Target, small ribosomal subunit protein uS8 from the Parcubacteria group: MHDPIADMLISIKNAGNAGKSTAVVPFSKMKETIATVLFQNGFIASYAKKGKKVVKTLELGIAFDGKQPRVANVARVSKPSKRVYIKAAEIKLVKNGYGLLVLSTPKGVMTGAEARKAQVGGEALFKIW

Starting antibody Fv: VH: QVQLVQSGAEVKKPGASVKVSCKAFGYTFTDYGMHWVRQAPGQGLEWVGWINPDDGDTRYAQKFQGRVTMTRDTSISTAYMELSRLRSDDTAVYYCARWYVDGLIEALDYWGQGTMVTVSS VL: DIQMTQSPSSVSASVGDRVTIACQASQSILDKLNWYQQRPGKAPQLLIYKASNLYSGVPSRFSGSGSGTDFTLTINSLQPEDFATYYCQQNLPPNGTFGGGTKLEIK

Computed backbone of the complex, before any changes:
Amino acid sequence: MHDPIADMLISIKNAGNAGKSTAVVPFSKMKETIATVLFQNGFIASYAKKGKKVVKTLELGIAFDGKQPRVANVARVSKPSKRVYIKAAEIKLVKNGYGLLVLSTPKGVMTGAEARKAQVGGEALFKIW
Amino acid sequence: QVQLVQSGAEVKKPGASVKVSCKAFGYTFTDYGMHWVRQAPGQGLEWVGWINPDDGDTRYAQKFQGRVTMTRDTSISTAYMELSRLRSDDTAVYYCARWYVDGLIEALDYWGQGTMVTVSS
Amino acid sequence: DIQMTQSPSSVSASVGDRVTIACQASQSILDKLNWYQQRPGKAPQLLIYKASNLYSGVPSRFSGSGSGTDFTLTINSLQPEDFATYYCQQNLPPNGTFGGGTKLEIK
């Protein structure tokens, strides 16, 4: 089963564990939207759309605290083979607030904290910490 | 009615260890992280580290790596900080503080009363 | 670890004055900065979270601003109870380093 979101998350984790400053993945608008959320919450250091008209990539800057990567682990929640939806009231903290849940909602891709504040549910995409 | 109550003052000699406790009241202990912060007399706040009481995961400031151990006992809602190989410059008030997180706030919202640790020969 | 630099280290001011305290991070911390007030002999108290948001019960004469690496705390029309030491703290998880503090003294 093809899962571009899982591939992106694994690329970030693996690059951090390898001490690399960047990870490069195939571009998509969904990945760029996810990258925006990760950047705004400090899980990646930067992101940029790169490449020519035919071949486009998304370059992700890996975030570090000293030599330790910011991203310790990732967990895909909703998968192409089994979608997972949650209500706003069911949203819980990830790692006591040190991690994130990212959702796709009718109001856009956002964190679990944002979704609970906005009282919207959605598709639980992944956790990252 | 959140309250963090710390163990009493300690006097230690150089080379010894100290273990400070912090008992939590008024909230579910495992739902929030616990930070430890120290303050030497007349000096500023210095972050020592944190513990996730749910799974016991920790992170320590580089300065304290190898000398500090943070633990917890979830059955009595108590966090601990142990500092070994004490030196005179470890003399400080040691605070525990709850890492509060909701949809808006991410901060140290409640602090213990502090535990004075004096290291003198 | 991310280094936090506060300036000035101390300020003398009078009741009614406006005071601004600066905090600088060694790398971008986005808006992940908190301010704490510590009165003599007391534990610190949360004042501002996420750079600019007042914690519950904090008077509106306090304000915070900034993002990235440069942040400020402003106190408009100082009151007698505001003479204390103020600390910034970066909170980019899982770290939590503090600035050196700014002592606000009665002139």

The site on uS8 spans helix residues Phe39 to Asn41, Ala113, Glu114 and Lys117, and loop residues Gly42, Ala63 to Gly66, Arg70, Leu93 and Lys95 to Tyr98. Initially the heavy chain meets Asp65, Leu93, Asn96 and Tyr98, while the light chain touches Phe39 to Asn41, Arg70 and Tyr98. Every structure and binding outcome here is computed, not measured.

Binder residues carry H: or L: for the heavy or light chain, and target residues have no prefix. Numbering is sequential along each chain rather than following an antibody scheme. Each candidate is made from, and compared with, the incumbent, meaning the best design so far.

## Candidate 1: CDR-L3

The mutations are L:Pro93 to Arg and L:Asn95 to Arg. The proline rests against Tyr98 and makes a backbone hydrogen bond to Arg70, while the asparagine only grazes Asp65.

The binder with both mutations is predicted to outbind the starting design by a wide margin and becomes the incumbent. L:Arg93 hydrogen-bonds to the backbone of Gly42 and Phe64, and L:Arg95 lies against Asp65. Elsewhere, H:Arg59 gains a hydrogen bond to Tyr98, L:Asp1 gains one to the Gly66 backbone, and L:Leu92 meets Gly42. Long, positive side chains plausibly suit this patch of backbone carbonyls and an aspartate, though neither mutation can be credited alone.

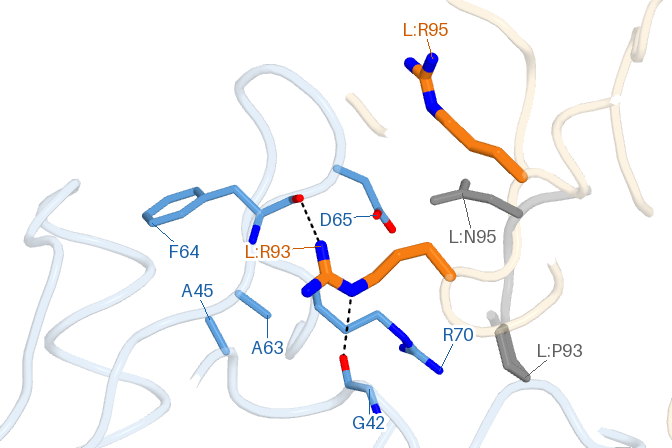
L:Pro93 to Arg and L:Asn95 to Arg, with the old binder overlaid on the new pose, old side chains gray, new ones orange, and target residues including Gly42, Phe64, Asp65 and Arg70 blue. Only one of the repeated predictions is pictured each time, with dashes for its possible hydrogen bonds; the discussion ignores those that don't recur across predictions.

## Candidate 2: CDR-H3

H:Leu104 to Glu replaces a side chain that leans on Lys117.

Carrying this mutation, the binder is predicted to bind about as well as the incumbent, which stays. The glutamate keeps the contact and adds a salt bridge to Lys117. The cost of drawing a charged group out of water may cancel that attraction.

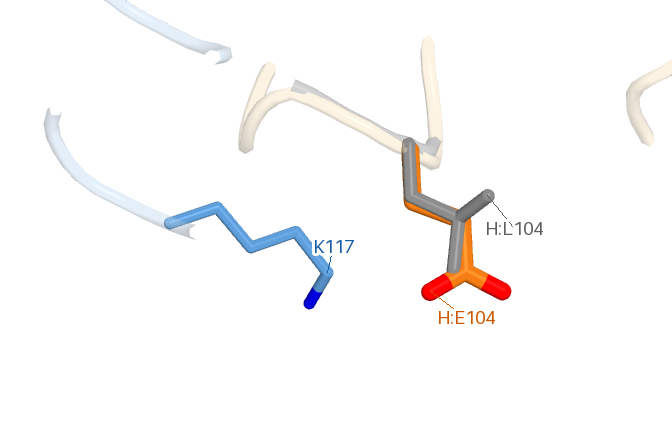
H:Leu104 to Glu beside Lys117.

## Candidate 3: CDR-H1 and CDR-L3

This candidate combines H:Thr30 to Ser with L:Arg93 to Met. The threonine makes a backbone hydrogen bond to Asn96, and the arginine bonds to the backbone of Gly42 and Phe64.

Computed binding strength seems level with the incumbent's, and neither mutation is kept. H:Ser30 preserves the backbone bond, while L:Met93 trades the arginine's hydrogen bonds for contact with Asp65 and Arg70. This suggests that packing by a long, flexible side chain can stand in for those bonds.

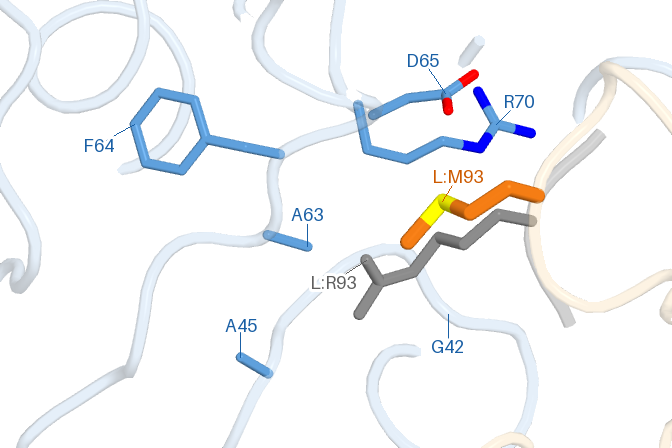
L:Arg93 to Met with Gly42, Phe64, Asp65 and Arg70.

## Candidate 4: CDR-H2

H:Asp55 to Trp changes a residue that forms a salt bridge with Lys95.

When you put this mutation into the binder, predicted affinity falls sharply. The tryptophan finds no lasting contact with the target. The hydrogen bonds from H:Arg59 to Tyr98 and from L:Arg93 to Gly42 also disappear, as does the packing of H:Leu104 against Lys117. Losing the charge pair probably matters, and the bulky ring may disturb the wider fit.

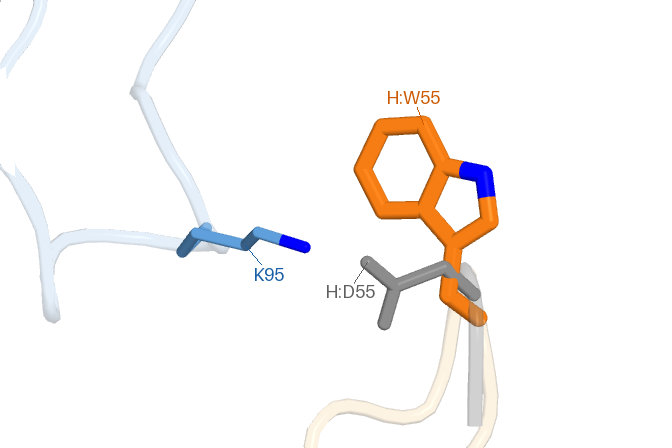
H:Asp55 to Trp, shown with Lys95.

## Candidate 5: CDR-H2 and CDR-H3

The mutations are H:Asp54 to Leu and H:Trp99 to Ser. In the incumbent, both original residues just brush Asn96.

The binder with this pair is predicted to underperform the incumbent badly. It cannot be placed reliably on the target, so there are no new contacts to explain the result. Either original residue might support the shape of its loop, but their effects cannot be separated.

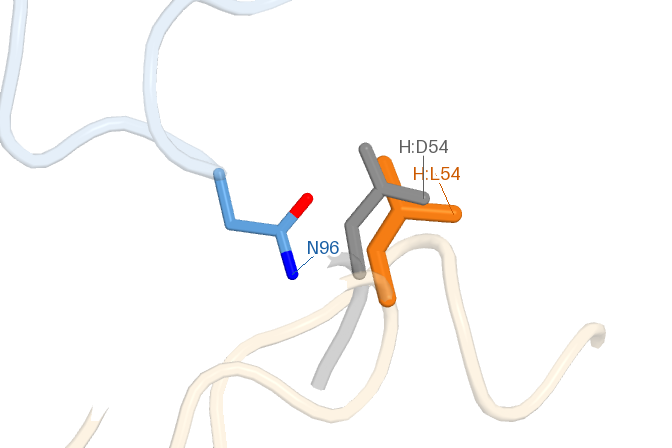
H:Asp54 to Leu, shown with Asn96.

## Candidate 6: CDR-L3

L:Arg93 to Tyr replaces the side chain that hydrogen-bonds to the Gly42 and Phe64 backbone.

Carrying tyrosine, the design is expected to be a weaker binder than the incumbent. The ring sits against Asp65 and Arg70 without making those bonds. Methionine makes the same trade in candidate 3 at no apparent cost, so the likelier problem is the ring's width or rigidity.

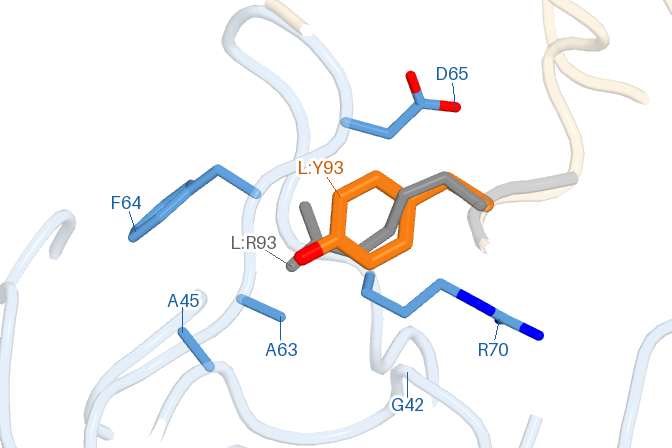
L:Arg93 to Tyr with Gly42, Phe64, Asp65 and Arg70.

## Candidate 7: CDR-H3

H:Asp102 to Pro comes with H:Leu104 to Gln. Both original residues engage Lys117, the aspartate through a salt bridge and the leucine through packing.

Modelled binding strength for this variant seems far lower than for the incumbent. The proline has no stable target contact, and the glutamine only skims Ala113, Glu114 and Lys117. Further away, L:Leu30 leaves Phe39, L:Arg93 loses its bond to Phe64, and H:Arg59 approaches the similarly charged Arg70. Loosening both holds on Lys117 is a likely cause, and proline may also reshape the loop.

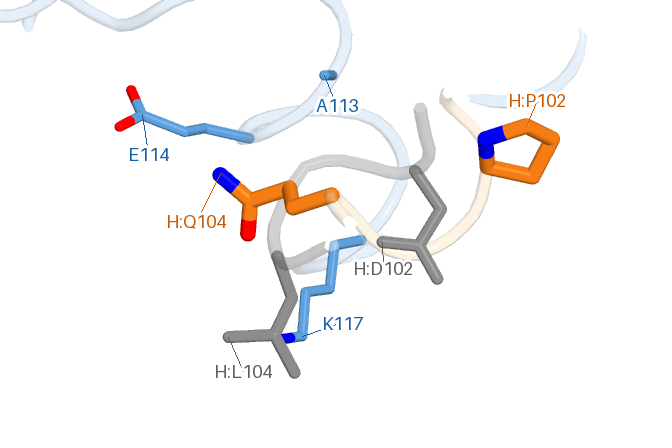
H:Asp102 to Pro and H:Leu104 to Gln with Ala113, Glu114 and Lys117.

## Candidate 8: CDR-H2 and CDR-L3

The mutations are H:Asp57 to Ser and L:Leu92 to Arg. The aspartate forms a salt bridge with Lys95, and the leucine rests on Gly42.

When you put both into the binder, computed affinity drops steeply. H:Ser57 has no consistent partner on the target. L:Arg92 contacts Phe39 and hydrogen-bonds to its backbone, while L:Arg93 loses its bond to Gly42. The missing salt bridge is a plausible cause, but the new arginine could contribute.

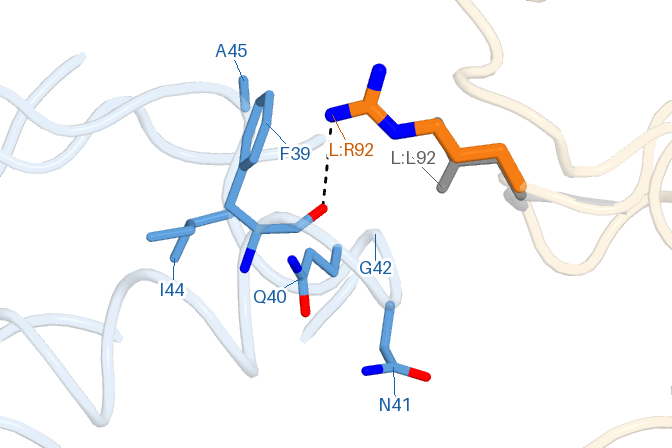
L:Leu92 to Arg with Phe39, Gln40, Asn41 and Gly42.

## Candidate 9: CDR-H1 and CDR-H2

H:Tyr32 to Leu accompanies H:Asp57 to Glu. The tyrosine makes glancing contact with Asn96, and the aspartate pairs with Lys95.

The binder with these mutations roughly matches the incumbent in the predictions, and neither is carried forward. H:Leu32 lightly touches Leu93 and Asn96, and H:Glu57 maintains the salt bridge, suggesting that charge matters more than length there. L:Arg93 again loses its Gly42 bond, which therefore looks dispensable.

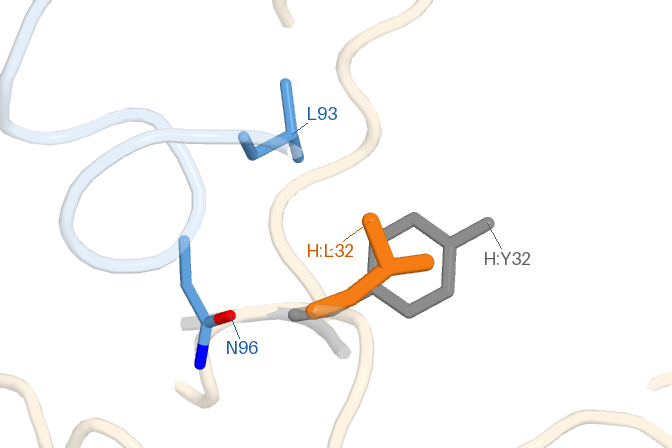
H:Tyr32 to Leu with Leu93 and Asn96.

## Candidate 10: CDR-H2

H:Asn52 to Asp alters a residue that nestles against Lys95 and Asn96 and hydrogen-bonds to the latter.

Carrying aspartate, the design is predicted to bind more weakly than the incumbent. The same contacts remain, so they do not explain the decline. One possibility is that another negative charge is unfavorable near H:Asp54, H:Asp55 and H:Asp57.

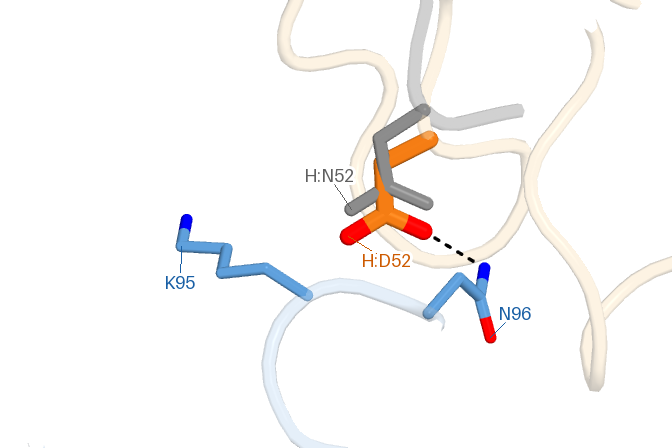
H:Asn52 to Asp beside Lys95 and Asn96.

## Candidate 11: CDR-L3

The mutation is L:Pro94 to His. The proline lies against Arg70 and Tyr98.

Predicted binding strength for the histidine variant seems lower than for the incumbent. L:His94 contacts Asp65 instead, H:Tyr32 gains contact with Leu93, and L:Arg93 gives up its Gly42 bond. Proline's compact ring probably fits Arg70 and Tyr98 better, and it may also steady the loop.

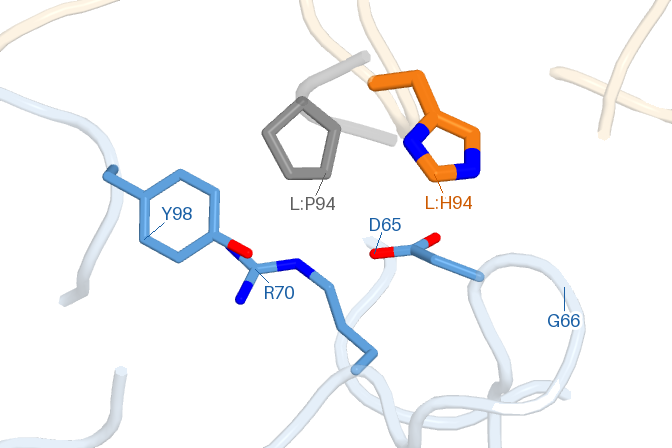
L:Pro94 to His with Asp65, Gly66, Arg70 and Tyr98.

## Candidate 12: CDR-H1 and CDR-H2

This candidate pairs H:Asp31 to Ser with H:Asp57 to Asn. H:Asp31 grazes Leu93 and Asn96, while H:Asp57 bridges to Lys95.

When you put these mutations into the binder, expected affinity falls a long way. The serine keeps the same faint contacts, but the asparagine makes no sustained contact, and the bond from L:Arg93 to Gly42 is lost. Asparagine has roughly aspartate's shape without its charge. Together with candidates 8 and 9, this points to a need for an acid at H:57, although that position is never mutated alone.

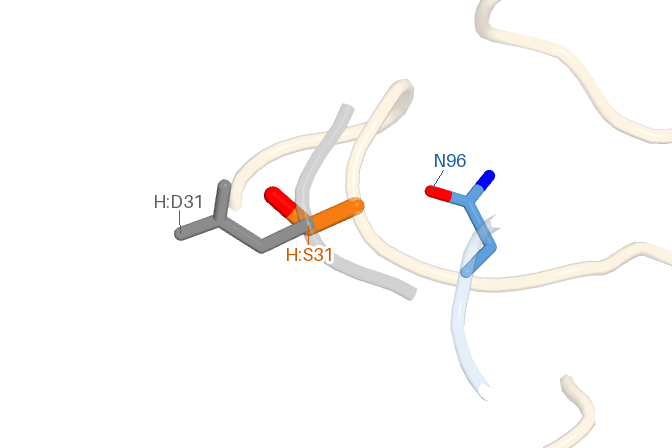
H:Asp31 to Ser near Asn96.

## Candidate 13: CDR-H3

H:Val101 to Asp replaces a side chain in contact with Leu93.

The binder with this mutation is predicted to fall far short of the incumbent, and no dependable bound arrangement emerges. The likely reason is that valine offers Leu93 a nonpolar partner, whereas aspartate would have to shed water beside a side chain that cannot offset its charge.

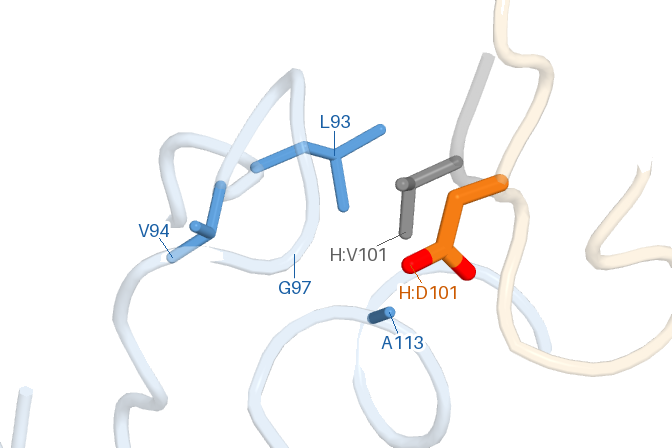
H:Val101 to Asp with Leu93, Val94, Gly97 and Ala113.

## Candidate 14: CDR-H2

The mutation is H:Pro53 to Thr. The proline has only marginal contact with Asn96.

Carrying threonine, the design is predicted to be a stronger binder than the incumbent and replaces it. H:Thr53 hydrogen-bonds to Asn96 through both backbone and side chain, and H:Tyr32 settles against Leu93. H:Asn52 loses its hydrogen bond to Asn96, as does L:Arg93 to Gly42. Threonine supplies a backbone NH and a hydroxyl that proline lacks, which probably suit the polar Asn96.

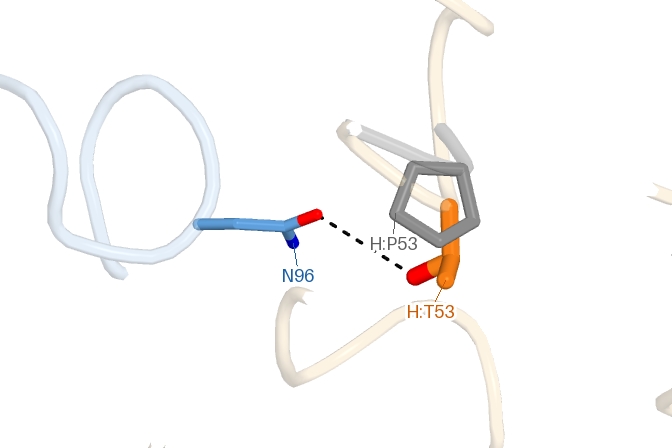
H:Pro53 to Thr beside Asn96.

## The best design

Candidate 14 ranks highest and is predicted to bind far better than the starting design. It carries H:Pro53 to Thr, L:Pro93 to Arg and L:Asn95 to Arg.

Its sequence: VH: QVQLVQSGAEVKKPGASVKVSCKAFGYTFTDYGMHWVRQAPGQGLEWVGWINTDDGDTRYAQKFQGRVTMTRDTSISTAYMELSRLRSDDTAVYYCARWYVDGLIEALDYWGQGTMVTVSS VL: DIQMTQSPSSVSASVGDRVTIACQASQSILDKLNWYQQRPGKAPQLLIYKASNLYSGVPSRFSGSGSGTDFTLTINSLQPEDFATYYCQQNLRPRGTFGGGTKLEIK

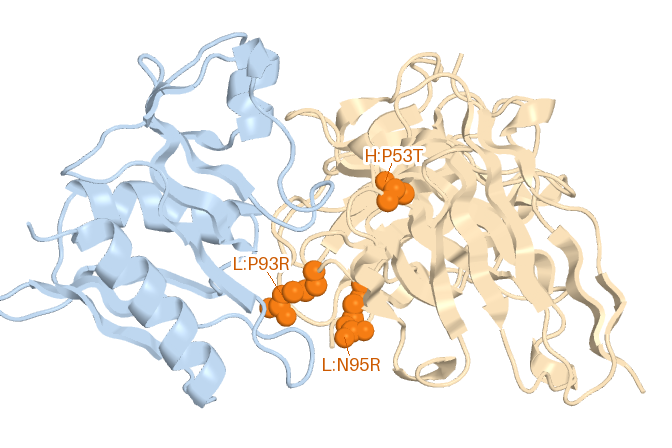
The whole final complex, with the target pale blue, the binder pale orange and the side chains that differ from the start as orange spheres.

## What this target wants

On the heavy chain, the predictions favor acids at H:55 and H:57 near Lys95, although only H:Asp55 shows a clear salt bridge to it in the final model. They also favor neutral polar residues at H:52 and H:53 for Asn96, and a nonpolar side chain at H:101 for Leu93. Lys117 appears well served by an acid at H:102, with either leucine or glutamate at H:104.

On the light chain, they favor a long, flexible residue at L:93, proline at L:94 against Arg70 and Tyr98, and arginine at L:95, which forms a salt bridge with Asp65 in the final model. Leucines at L:30 and L:92 cover Phe39, Gln40 and Gly42.

The predictions argue against removing the acids that face the target's lysines, placing aspartate at H:52 or H:101, and using tyrosine at L:93 or histidine at L:94. They also disfavor replacing H:Asp54 and H:Trp99 together, even though both make little contact with the target.